# Mutating an antibody Fv against the toxin RelG

The target is the toxin RelG from unclassified Bacteroidales, or possibly one domain of it. The site combines a strand near the N-terminus, the faces of two helices and a short stretch nearer the C-terminus.

Target sequence: MYNVIFSKKAEKMLNKLPNDYYRLIKRHISSLEQNPRPFGYCKLVGSDDKYRIRTGDYRVVYSIKDDVLTVKVIKIDHRSEVYRV

Starting Fv: VH: DVQLQESGPSLVKPSQTLSLTCSVTGDSVQSNKWSWIRKFPGNRLEYMGYVKFFDLTYYNPSLKSRISITRDTSKNQYYLDLNSVTTEDTATYYCANGPLFYWGQGTLVTVSA VL: DIVLTQSPATLSVTPGNSVSLSCRASQSVGKGFHWYQQKSHESPRLLIKYISKRASGIPSRFRGRGRGTRFRLSINSVETEDFGMYFCQQLNTRLPTFGGGTKLEIK

Computed backbone of the complex, before any changes:
């Protein structure tokens, strides 16, 4: 079972989430304890240990350290569709 | 450096609620698991439970009808409430982080009439 | 629940000699297996994390090994500061459990 920890940036975002997203993100982050590579995860380009999962309009960016059974939630961002990708 | 410090009464009467506070510095109680462990006379260690992110809890089944673990993220503290204590609950109580790498100094709680 | 059985319960040793402490699990455990030292009137001190990784500041005379259901803590050339209680602990399941401890004492 992995230990999940949060960056300060991710903690601040948790405090701002709407209730429906809070519940959804809660479920997805909690599942990382048992499986840090769930269905729908993606490795971030240019990173050795960073990944993301999509949760509606939000993304959870995290890192995995398998040798110490640790997942760090780095940030939780609202996906913006305002700008070109 | 994570530091944890237990506080609360050292003497509790049978049938009362044992209530302890853990004050955390060097980390946030919002972001991790925060545990309570006790050591009985005779050196037996028992994991009691945790509170973690999203206020999720887990309690040792031997205690689950009597135990409550809560947190206050604004004070960076978390708490143990153990209801209906008996003399068998006399122990040294420790708070610790999720992987149990950092422990408080421990506080002896005696349950006696 | 995973039961951890430590043996022996007490181990008497002359400083300078080497010892090995045993911990057996009732079922297979993964990497979340740790060793702690606890001296009188102190809180537990992490020695070895994740089976074999020494914690910060732990002397190299402490070594952990094992897998599955069998784990050992070795102390090469025991020093006088090493006497005290040693606990194994697993953290792979929702309920962490501890061994009953081994008391290391001077012969």
């Amino acid at each position: 079972m992995y230990n999940v920890i949060f960056s300060k940036k991710a903690e601040k975002m948790l405090n701002k989430l709407p209730n429906d997203y809070y519940r959804l993100i809660k479920r997805h982050i909690s599942s990382l304890e048992q499986n840090p590579r769930p269905f729908g995860y993606c490795k971030l380009v240019g990173s050795d240990d960073k990944y993301r999962i999509r949760t509606g309009d939000y993304r959870v960016v995290y890192s995995i350290k398998d040798d110490v059974l640790t997942v760090k939630v780095i940030k939780i961002d609202h996906r913006s569709e305002v700008y070109r990708v | 450096d994570v530091q944890l410090q237990e506080s609360g009464p050292s003497l509790v009467k049978p049938s009362q609620t044992l209530s302890l506070t853990c004050s955390v510095t060097g980390d946030s109680v919002q972001s991790n698991k925060w545990s309570w462990i006790r050591k009985f006379p005779g050196n037996r260690l028992e994991y009691m439970g945790y509170v973690k992110f999203f206020d999720l809890t887990y309690y040792n089944p031997s205690l689950k009808s009597r135990i409550s673990i809560t947190r206050d993220t604004s004070k960076n503290q978390y708490y143990l409430d153990l209801n209906s204590v008996t003399t068998e609950d006399t122990a040294t109580y420790y708070c610790a982080n999720g992987p149990l790498f950092y422990w408080g100094q421990g506080t002896l709680v005696t349950v006696s009439a | 629940d995973i039961v951890l059985t430590q043996s022996p319960a007490t181990l008497s040793v002359t400083p300078g000699n080497s010892v090995s402490l045993s911990c057996r699990a009732s079922q297979s455990v993964g990497k979340g297996f740790h060793w702690y030292q606890q001296k009188s009137h102190e809180s537990p001190r992490l020695l070895i994390k994740y089976i074999s990784k020494r914690a910060s500041g732990i002397p190299s005379r402490f070594r952990g090994r094992g897998r599955g259901t069998r784990f050992r803590l070795s102390i090469n050339s025991v020093e006088t500061e090493d006497f005290g209680m040693y606990f194994c602990q697993q953290l792979n399941t929702r309920l962490p459990t501890f061994g009953g401890g081994t008391k290391l004492e001077i012969k």

Binder residues carry H: for the heavy chain or L: for the light chain, and unprefixed residues belong to the target. Numbering is sequential along each chain, not an antibody scheme. Every structure and outcome here is a computed prediction, and none comes from the bench.

## CDR-H1 and CDR-H2 against the helices

In round 1, predicted binding under H:Gln30Phe and H:Leu56Phe is improved. H:Gln30 hydrogen-bonds to Asn15, whereas the new ring lies against Phe6, Glu11 and Leu14. H:Phe56 rests on Lys26, as the leucine does. Nearby, H:Ser31 leaves Glu11 to touch Ile5 and hydrogen-bond to the Phe6 backbone, while H:Asn32 pairs backbone to backbone with Val4. Burying more hydrophobic surface probably helps, though neither mutation is tested alone. Both enter the parent sequence, the best design so far, on which each new round builds.

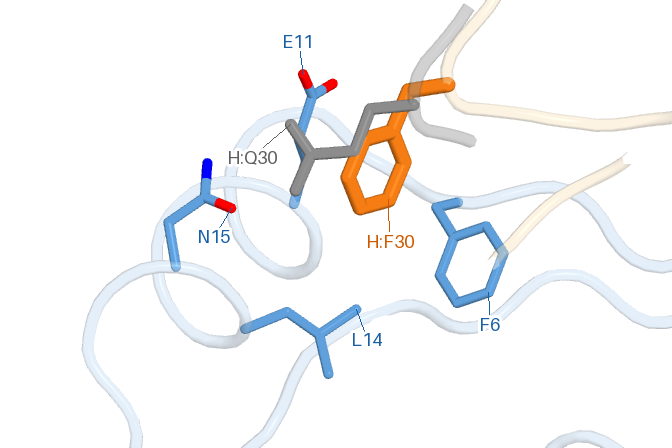
H:Gln30Phe, with the old side chain gray, the new one orange, and target residues Phe6, Glu11, Leu14 and Asn15 blue. Only one of the repeated predictions is pictured each time, with dashes for its possible hydrogen bonds; the text counts only contacts that most of the models share.

Round 2's variant, H:Lys33Thr with H:Phe56Asp, is predicted to bind less tightly than the parent sequence. H:Lys33 only grazes Glu33, and the threonine only grazes Asn3. H:Asp56 forms a salt bridge with Lys26, and L:Tyr50 gains contact with Leu69. An exposed ion pair may not repay the loss of ring packing and of a positive charge near Glu33. Neither mutation is kept.

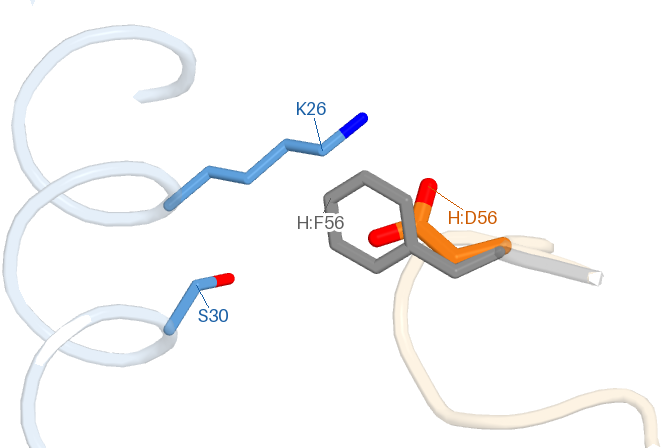
H:Phe56Asp beside target Lys26 and Ser30.

For round 3, consider H:Phe30Tyr with H:Phe54Tyr. Relative to the parent sequence, modelled affinity is sharply lowered. H:Phe54 normally nestles among Phe6, Leu14, Tyr22, Lys26 and Ile29, sharing Phe6 and Leu14 with H:Phe30. Burying a hydroxyl there could be costly, but the variant has no reliable pose to check, and it is dropped.

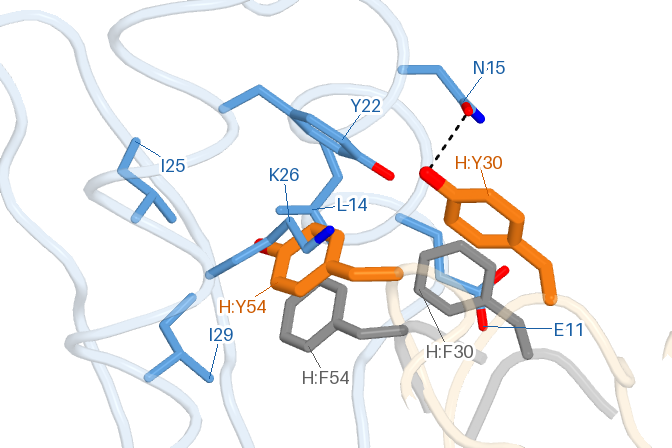
H:Phe30Tyr and H:Phe54Tyr with target Glu11, Leu14, Tyr22, Lys26 and Ile29.

What happens to predicted binding with H:Phe53Leu and H:Phe56Glu, in round 4, is that it goes down steeply. In the parent sequence, which stands, H:Phe53 contacts Val4, Phe6, Ser30 and Glu33, spanning strand and helix. The variant cannot be placed with confidence. Leucine may underfill that space, and glutamate again replaces the ring on Lys26 with an acid.

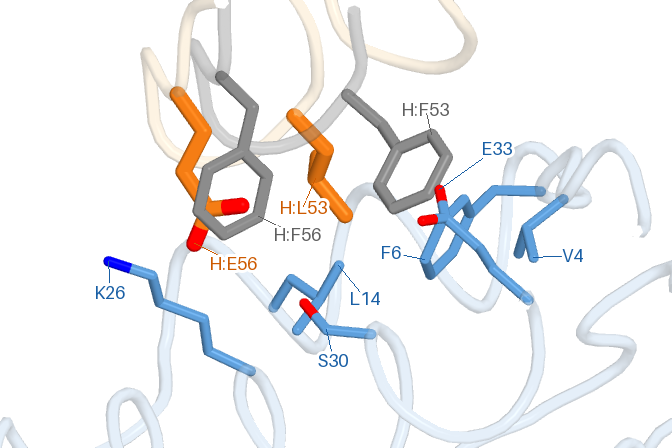
H:Phe53Leu and H:Phe56Glu with target Val4, Phe6, Lys26, Ser30 and Glu33.

With H:Lys52Arg and H:Phe53Met in round 5, computed affinity falls a long way. H:Lys52 ordinarily forms a salt bridge with Glu33, beside the H:Phe53 ring. These swaps keep charge and hydrophobicity but alter shape, which may be what matters here. No dependable complex emerges, and both are discarded.

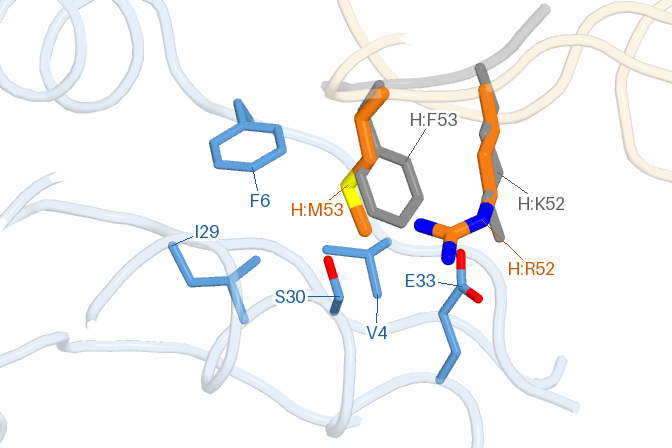
H:Lys52Arg and H:Phe53Met near target Val4, Phe6, Ile29 and Glu33.

## The heavy-chain loops around Phe6 and Thr70

The predicted outcome of round 6, H:Ser28Arg with H:Pro99Arg, is a gain in binding. H:Ser28 hardly reaches Glu11, but arginine forms a salt bridge with it, lies along Lys8 and hydrogen-bonds to the Phe6 backbone. In CDR-H3, H:Pro99 has no lasting contact, while H:Arg99 hydrogen-bonds to Thr70 and the backbones of Val68 and Leu69. Long side chains tipped with hydrogen-bond donors seem to reach acceptors that the short ones miss. Either or both could account for the gain, and both join the parent sequence.

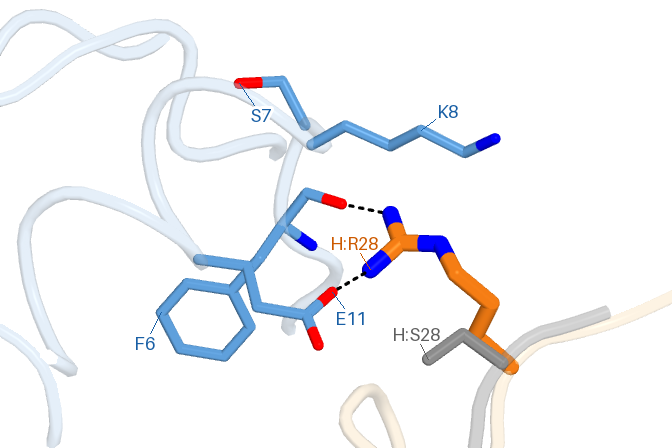
H:Ser28Arg with target Phe6, Ser7, Lys8 and Glu11.

In round 7, modelled binding under H:Phe53Lys and H:Phe54Leu is severely impaired. Both CDR-H2 rings that meet Phe6 are removed, and the pose becomes uncertain. A charge in a largely nonpolar spot, next to a smaller side chain, is a plausible cause. The parent sequence is unchanged.

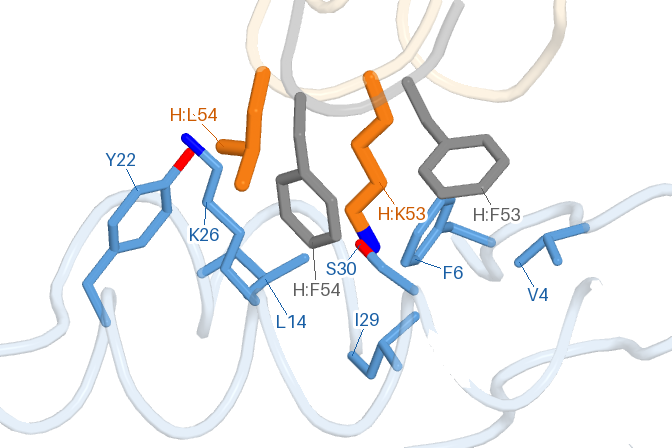
H:Phe53Lys and H:Phe54Leu laid onto the earlier design's pose, with target Val4, Phe6, Leu14, Tyr22 and Ile29.

Round 8's variant, H:Arg28Ser with H:Phe53Val, is expected to bind far less tightly than the parent sequence. Its placement is unresolved, but serine presumably gives up the Glu11 salt bridge, and short, branched valine is unlikely to stretch from Val4 to Ser30. It is set aside.

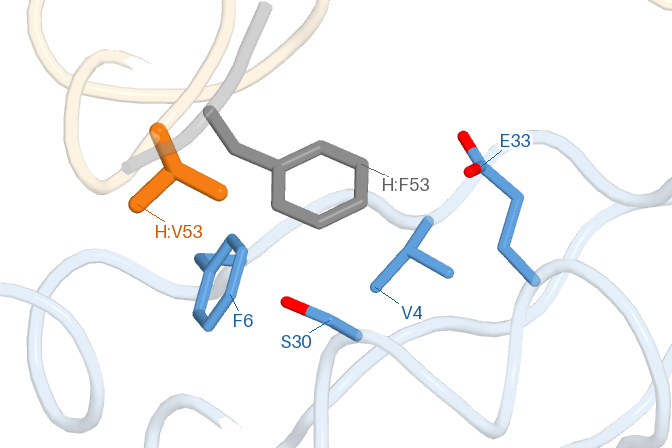
H:Phe53Val facing target Val4, Phe6, Ser30 and Glu33.

Take H:Phe30Leu with H:Arg99Glu for round 9. Predicted affinity is greatly lowered, and there is no trustworthy pose. Glutamate cannot donate the hydrogen bonds that arginine gives to the Val68 and Leu69 backbones, and leucine offers Phe6 and Leu14 less surface. Either could contribute, and neither is retained.

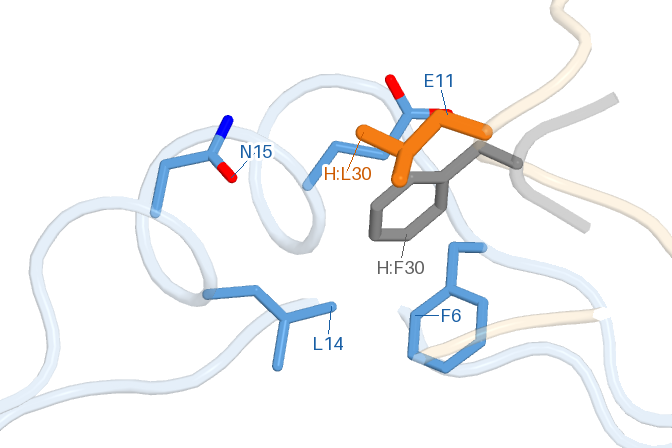
H:Phe30Leu beside target Phe6, Glu11, Leu14 and Asn15.

What happens with H:Phe30Tyr and H:Phe56Val, in round 10, is that computed binding stays about level. H:Tyr30 keeps the contacts with Phe6, Glu11 and Leu14, while H:Val56 has no steady hold on the target and H:Phe54 loses Tyr22. The ring at H:56 therefore looks dispensable. Tyrosine's apparent fit at H:30 also points to H:Phe54Tyr as the likelier problem in round 3, although the background differs. The parent sequence keeps both phenylalanines.

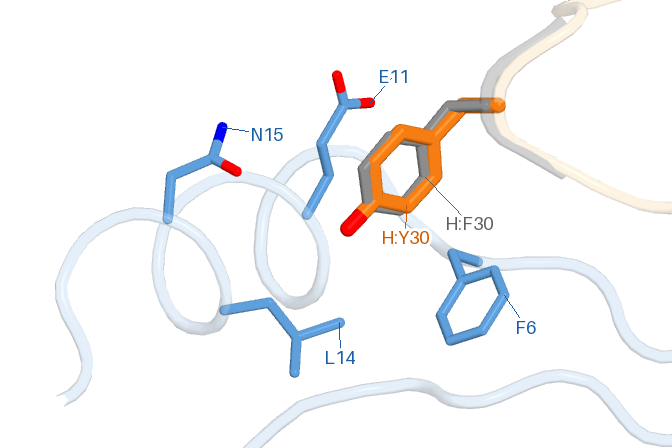
H:Phe30Tyr beside target Phe6, Glu11, Leu14 and Asn15.

## Along the N-terminal strand

With H:Ser31Trp and H:Lys33Val in round 11, predicted affinity falls heavily. In the parent sequence, H:Ser31 sits against Ile5 and bonds to the Phe6 backbone, and H:Lys33 by now has a salt bridge with Glu33. Tryptophan may crowd the strand, and valine cannot pair with an acid. The variant finds no convincing position and is rejected.

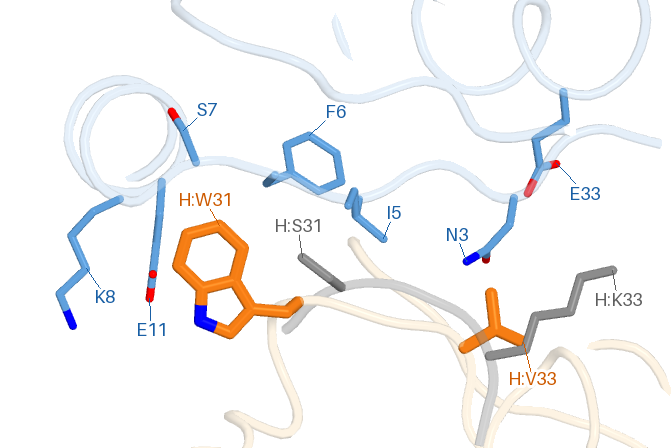
H:Ser31Trp and H:Lys33Val with target Asn3, Ile5, Phe6 and Glu33.

The modelled outcome of round 12, H:Asn32Asp with H:Phe54Pro, is a large loss of binding. Proline removes the ring from the hollow around Leu14 and Ile29 and may distort CDR-H2, while aspartate puts a charge beside the backbone pairing with Val4. With the geometry in doubt, both explanations are tentative. Neither mutation goes forward.

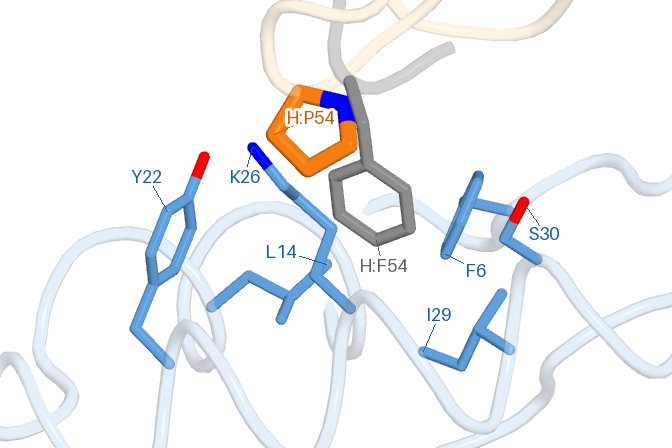
H:Phe54Pro with target Phe6, Leu14, Tyr22, Lys26 and Ile29.

In round 13, predicted binding under H:Asn32Ser and L:Tyr50Glu is improved. H:Ser32 keeps the backbone pairing with Val4 and adds a hydrogen bond to Asn3, so a small polar side chain appears to suit the strand edge. L:Tyr50 only brushes Val68, and L:Glu50 makes no persistent contact. The new bond is the visible explanation, but a contribution from the light chain cannot be excluded. Both mutations enter the parent sequence.

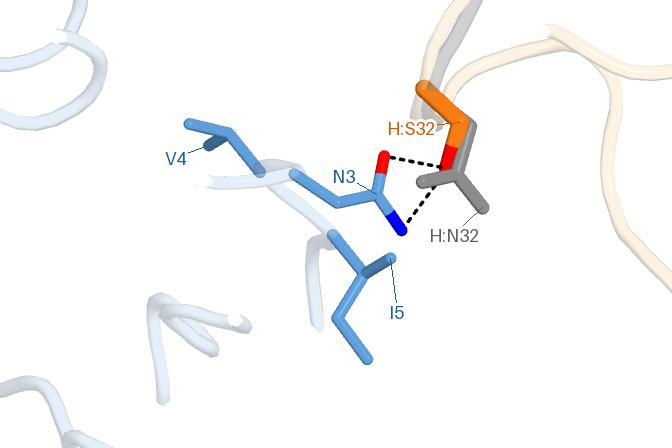
H:Asn32Ser alongside target Asn3, Val4 and Ile5.

Round 14's variant, H:Arg28Ala with H:Ser31Leu, is predicted to bind much less tightly than the parent sequence. Both original residues hydrogen-bond to the Phe6 backbone, which neither new side chain can do, and alanine cannot pair with Glu11. Those losses may explain the result, though no firm pose confirms it. The pair is dropped.

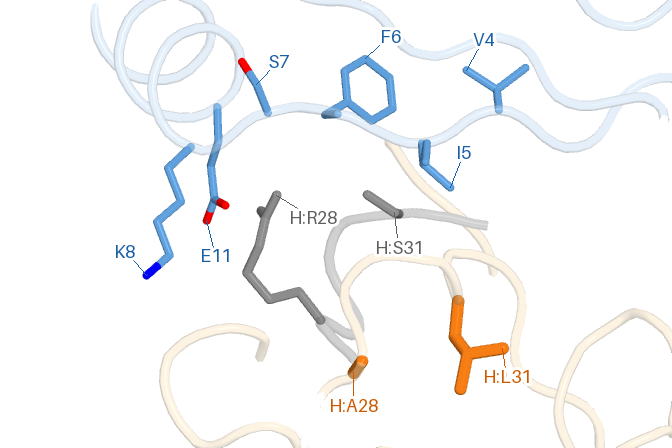
H:Arg28Ala and H:Ser31Leu laid onto the earlier design's pose, with target Ile5, Phe6, Lys8 and Glu11.

## Between the strand and Glu33

For round 15, consider H:Phe53Ser with H:Phe56Leu. Computed affinity is lowered drastically. H:Leu56 still rests on Lys26, but H:Ser53 touches only Phe6, losing Val4, Ser30 and Glu33. Also gone are the H:Ser32 pairing with Val4, the H:Lys33 salt bridge and the H:Arg99 bond to Leu69. This suggests that the H:Phe53 ring helps seat the neighbouring loops. The parent sequence stays.

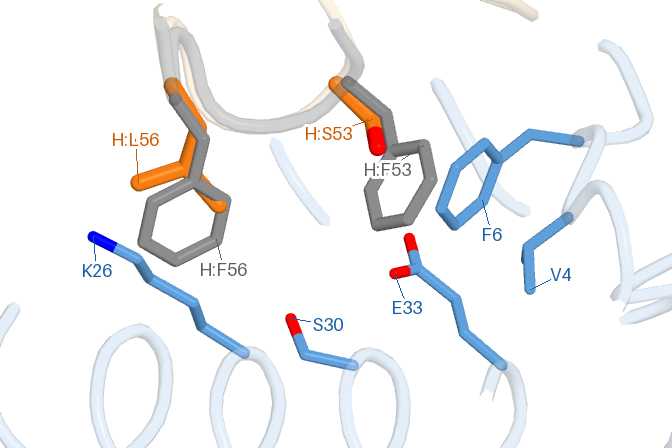
H:Phe53Ser and H:Phe56Leu with target Val4, Phe6, Lys26, Ser30 and Glu33.

What happens to expected binding with H:Ser31Gly and H:Phe53Arg, in round 16, is that it plunges. Glycine removes the side chain next to Ile5 and may loosen CDR-H1, while arginine would bring a charge against Val4 and Phe6. The modelled arrangement is too uncertain to say more, and neither is adopted.

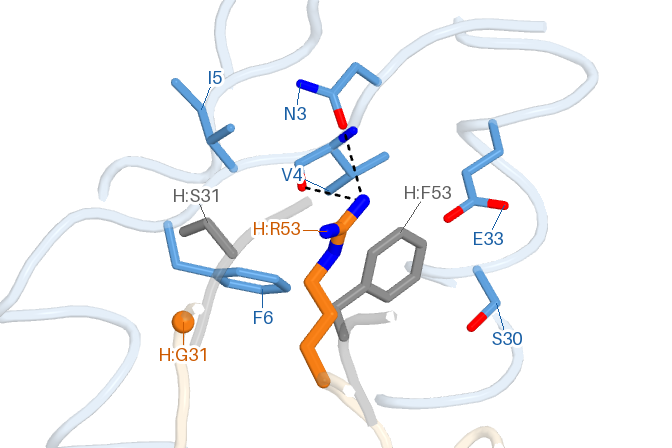
H:Ser31Gly and H:Phe53Arg with target Val4, Ile5, Phe6 and Glu33.

## The whole interface

The best design is the one from round 13, predicted to bind far better than the start. It carries H:Ser28Arg, H:Gln30Phe, H:Asn32Ser, H:Leu56Phe, H:Pro99Arg and L:Tyr50Glu, and its interface is modelled with confidence.

Final Fv: VH: DVQLQESGPSLVKPSQTLSLTCSVTGDRVFSSKWSWIRKFPGNRLEYMGYVKFFDFTYYNPSLKSRISITRDTSKNQYYLDLNSVTTEDTATYYCANGRLFYWGQGTLVTVSA VL: DIVLTQSPATLSVTPGNSVSLSCRASQSVGKGFHWYQQKSHESPRLLIKEISKRASGIPSRFRGRGRGTRFRLSINSVETEDFGMYFCQQLNTRLPTFGGGTKLEIK

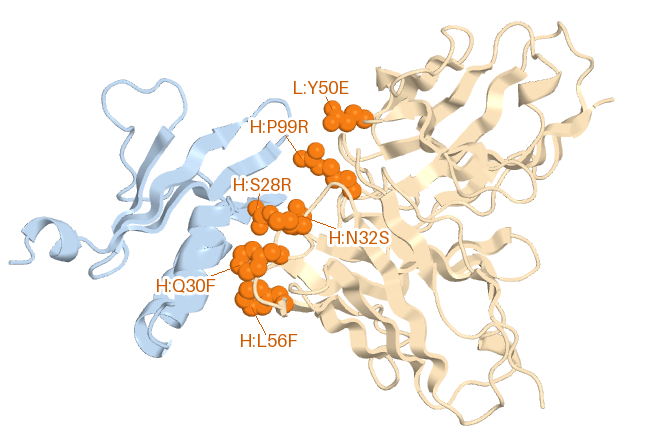
The final complex, with the target pale blue, the binder pale orange and side chains that differ from the start as orange spheres.

The predictions favor a heavy-chain interface with phenylalanines at H:30, H:53 and H:54 gathered around the target's Phe6. Small polar residues at H:31 and H:32 hydrogen-bond along the strand. Positive side chains surround this core: H:Arg28 at Glu11, H:Lys33 and H:Lys52 at Glu33, and H:Arg99 at Val68 to Thr70. There appears to be room for tyrosine at H:30 and for a smaller hydrophobic residue at H:56.

They disfavor replacing H:Phe53 or H:Phe54, since every variant that does so fares far worse. They also argue against bulk at H:31, acids at H:56 or H:99, and stripping away the positive charges. Because the mutations all come in pairs, these preferences are inferences, with the aromatic ring at H:53 the best supported.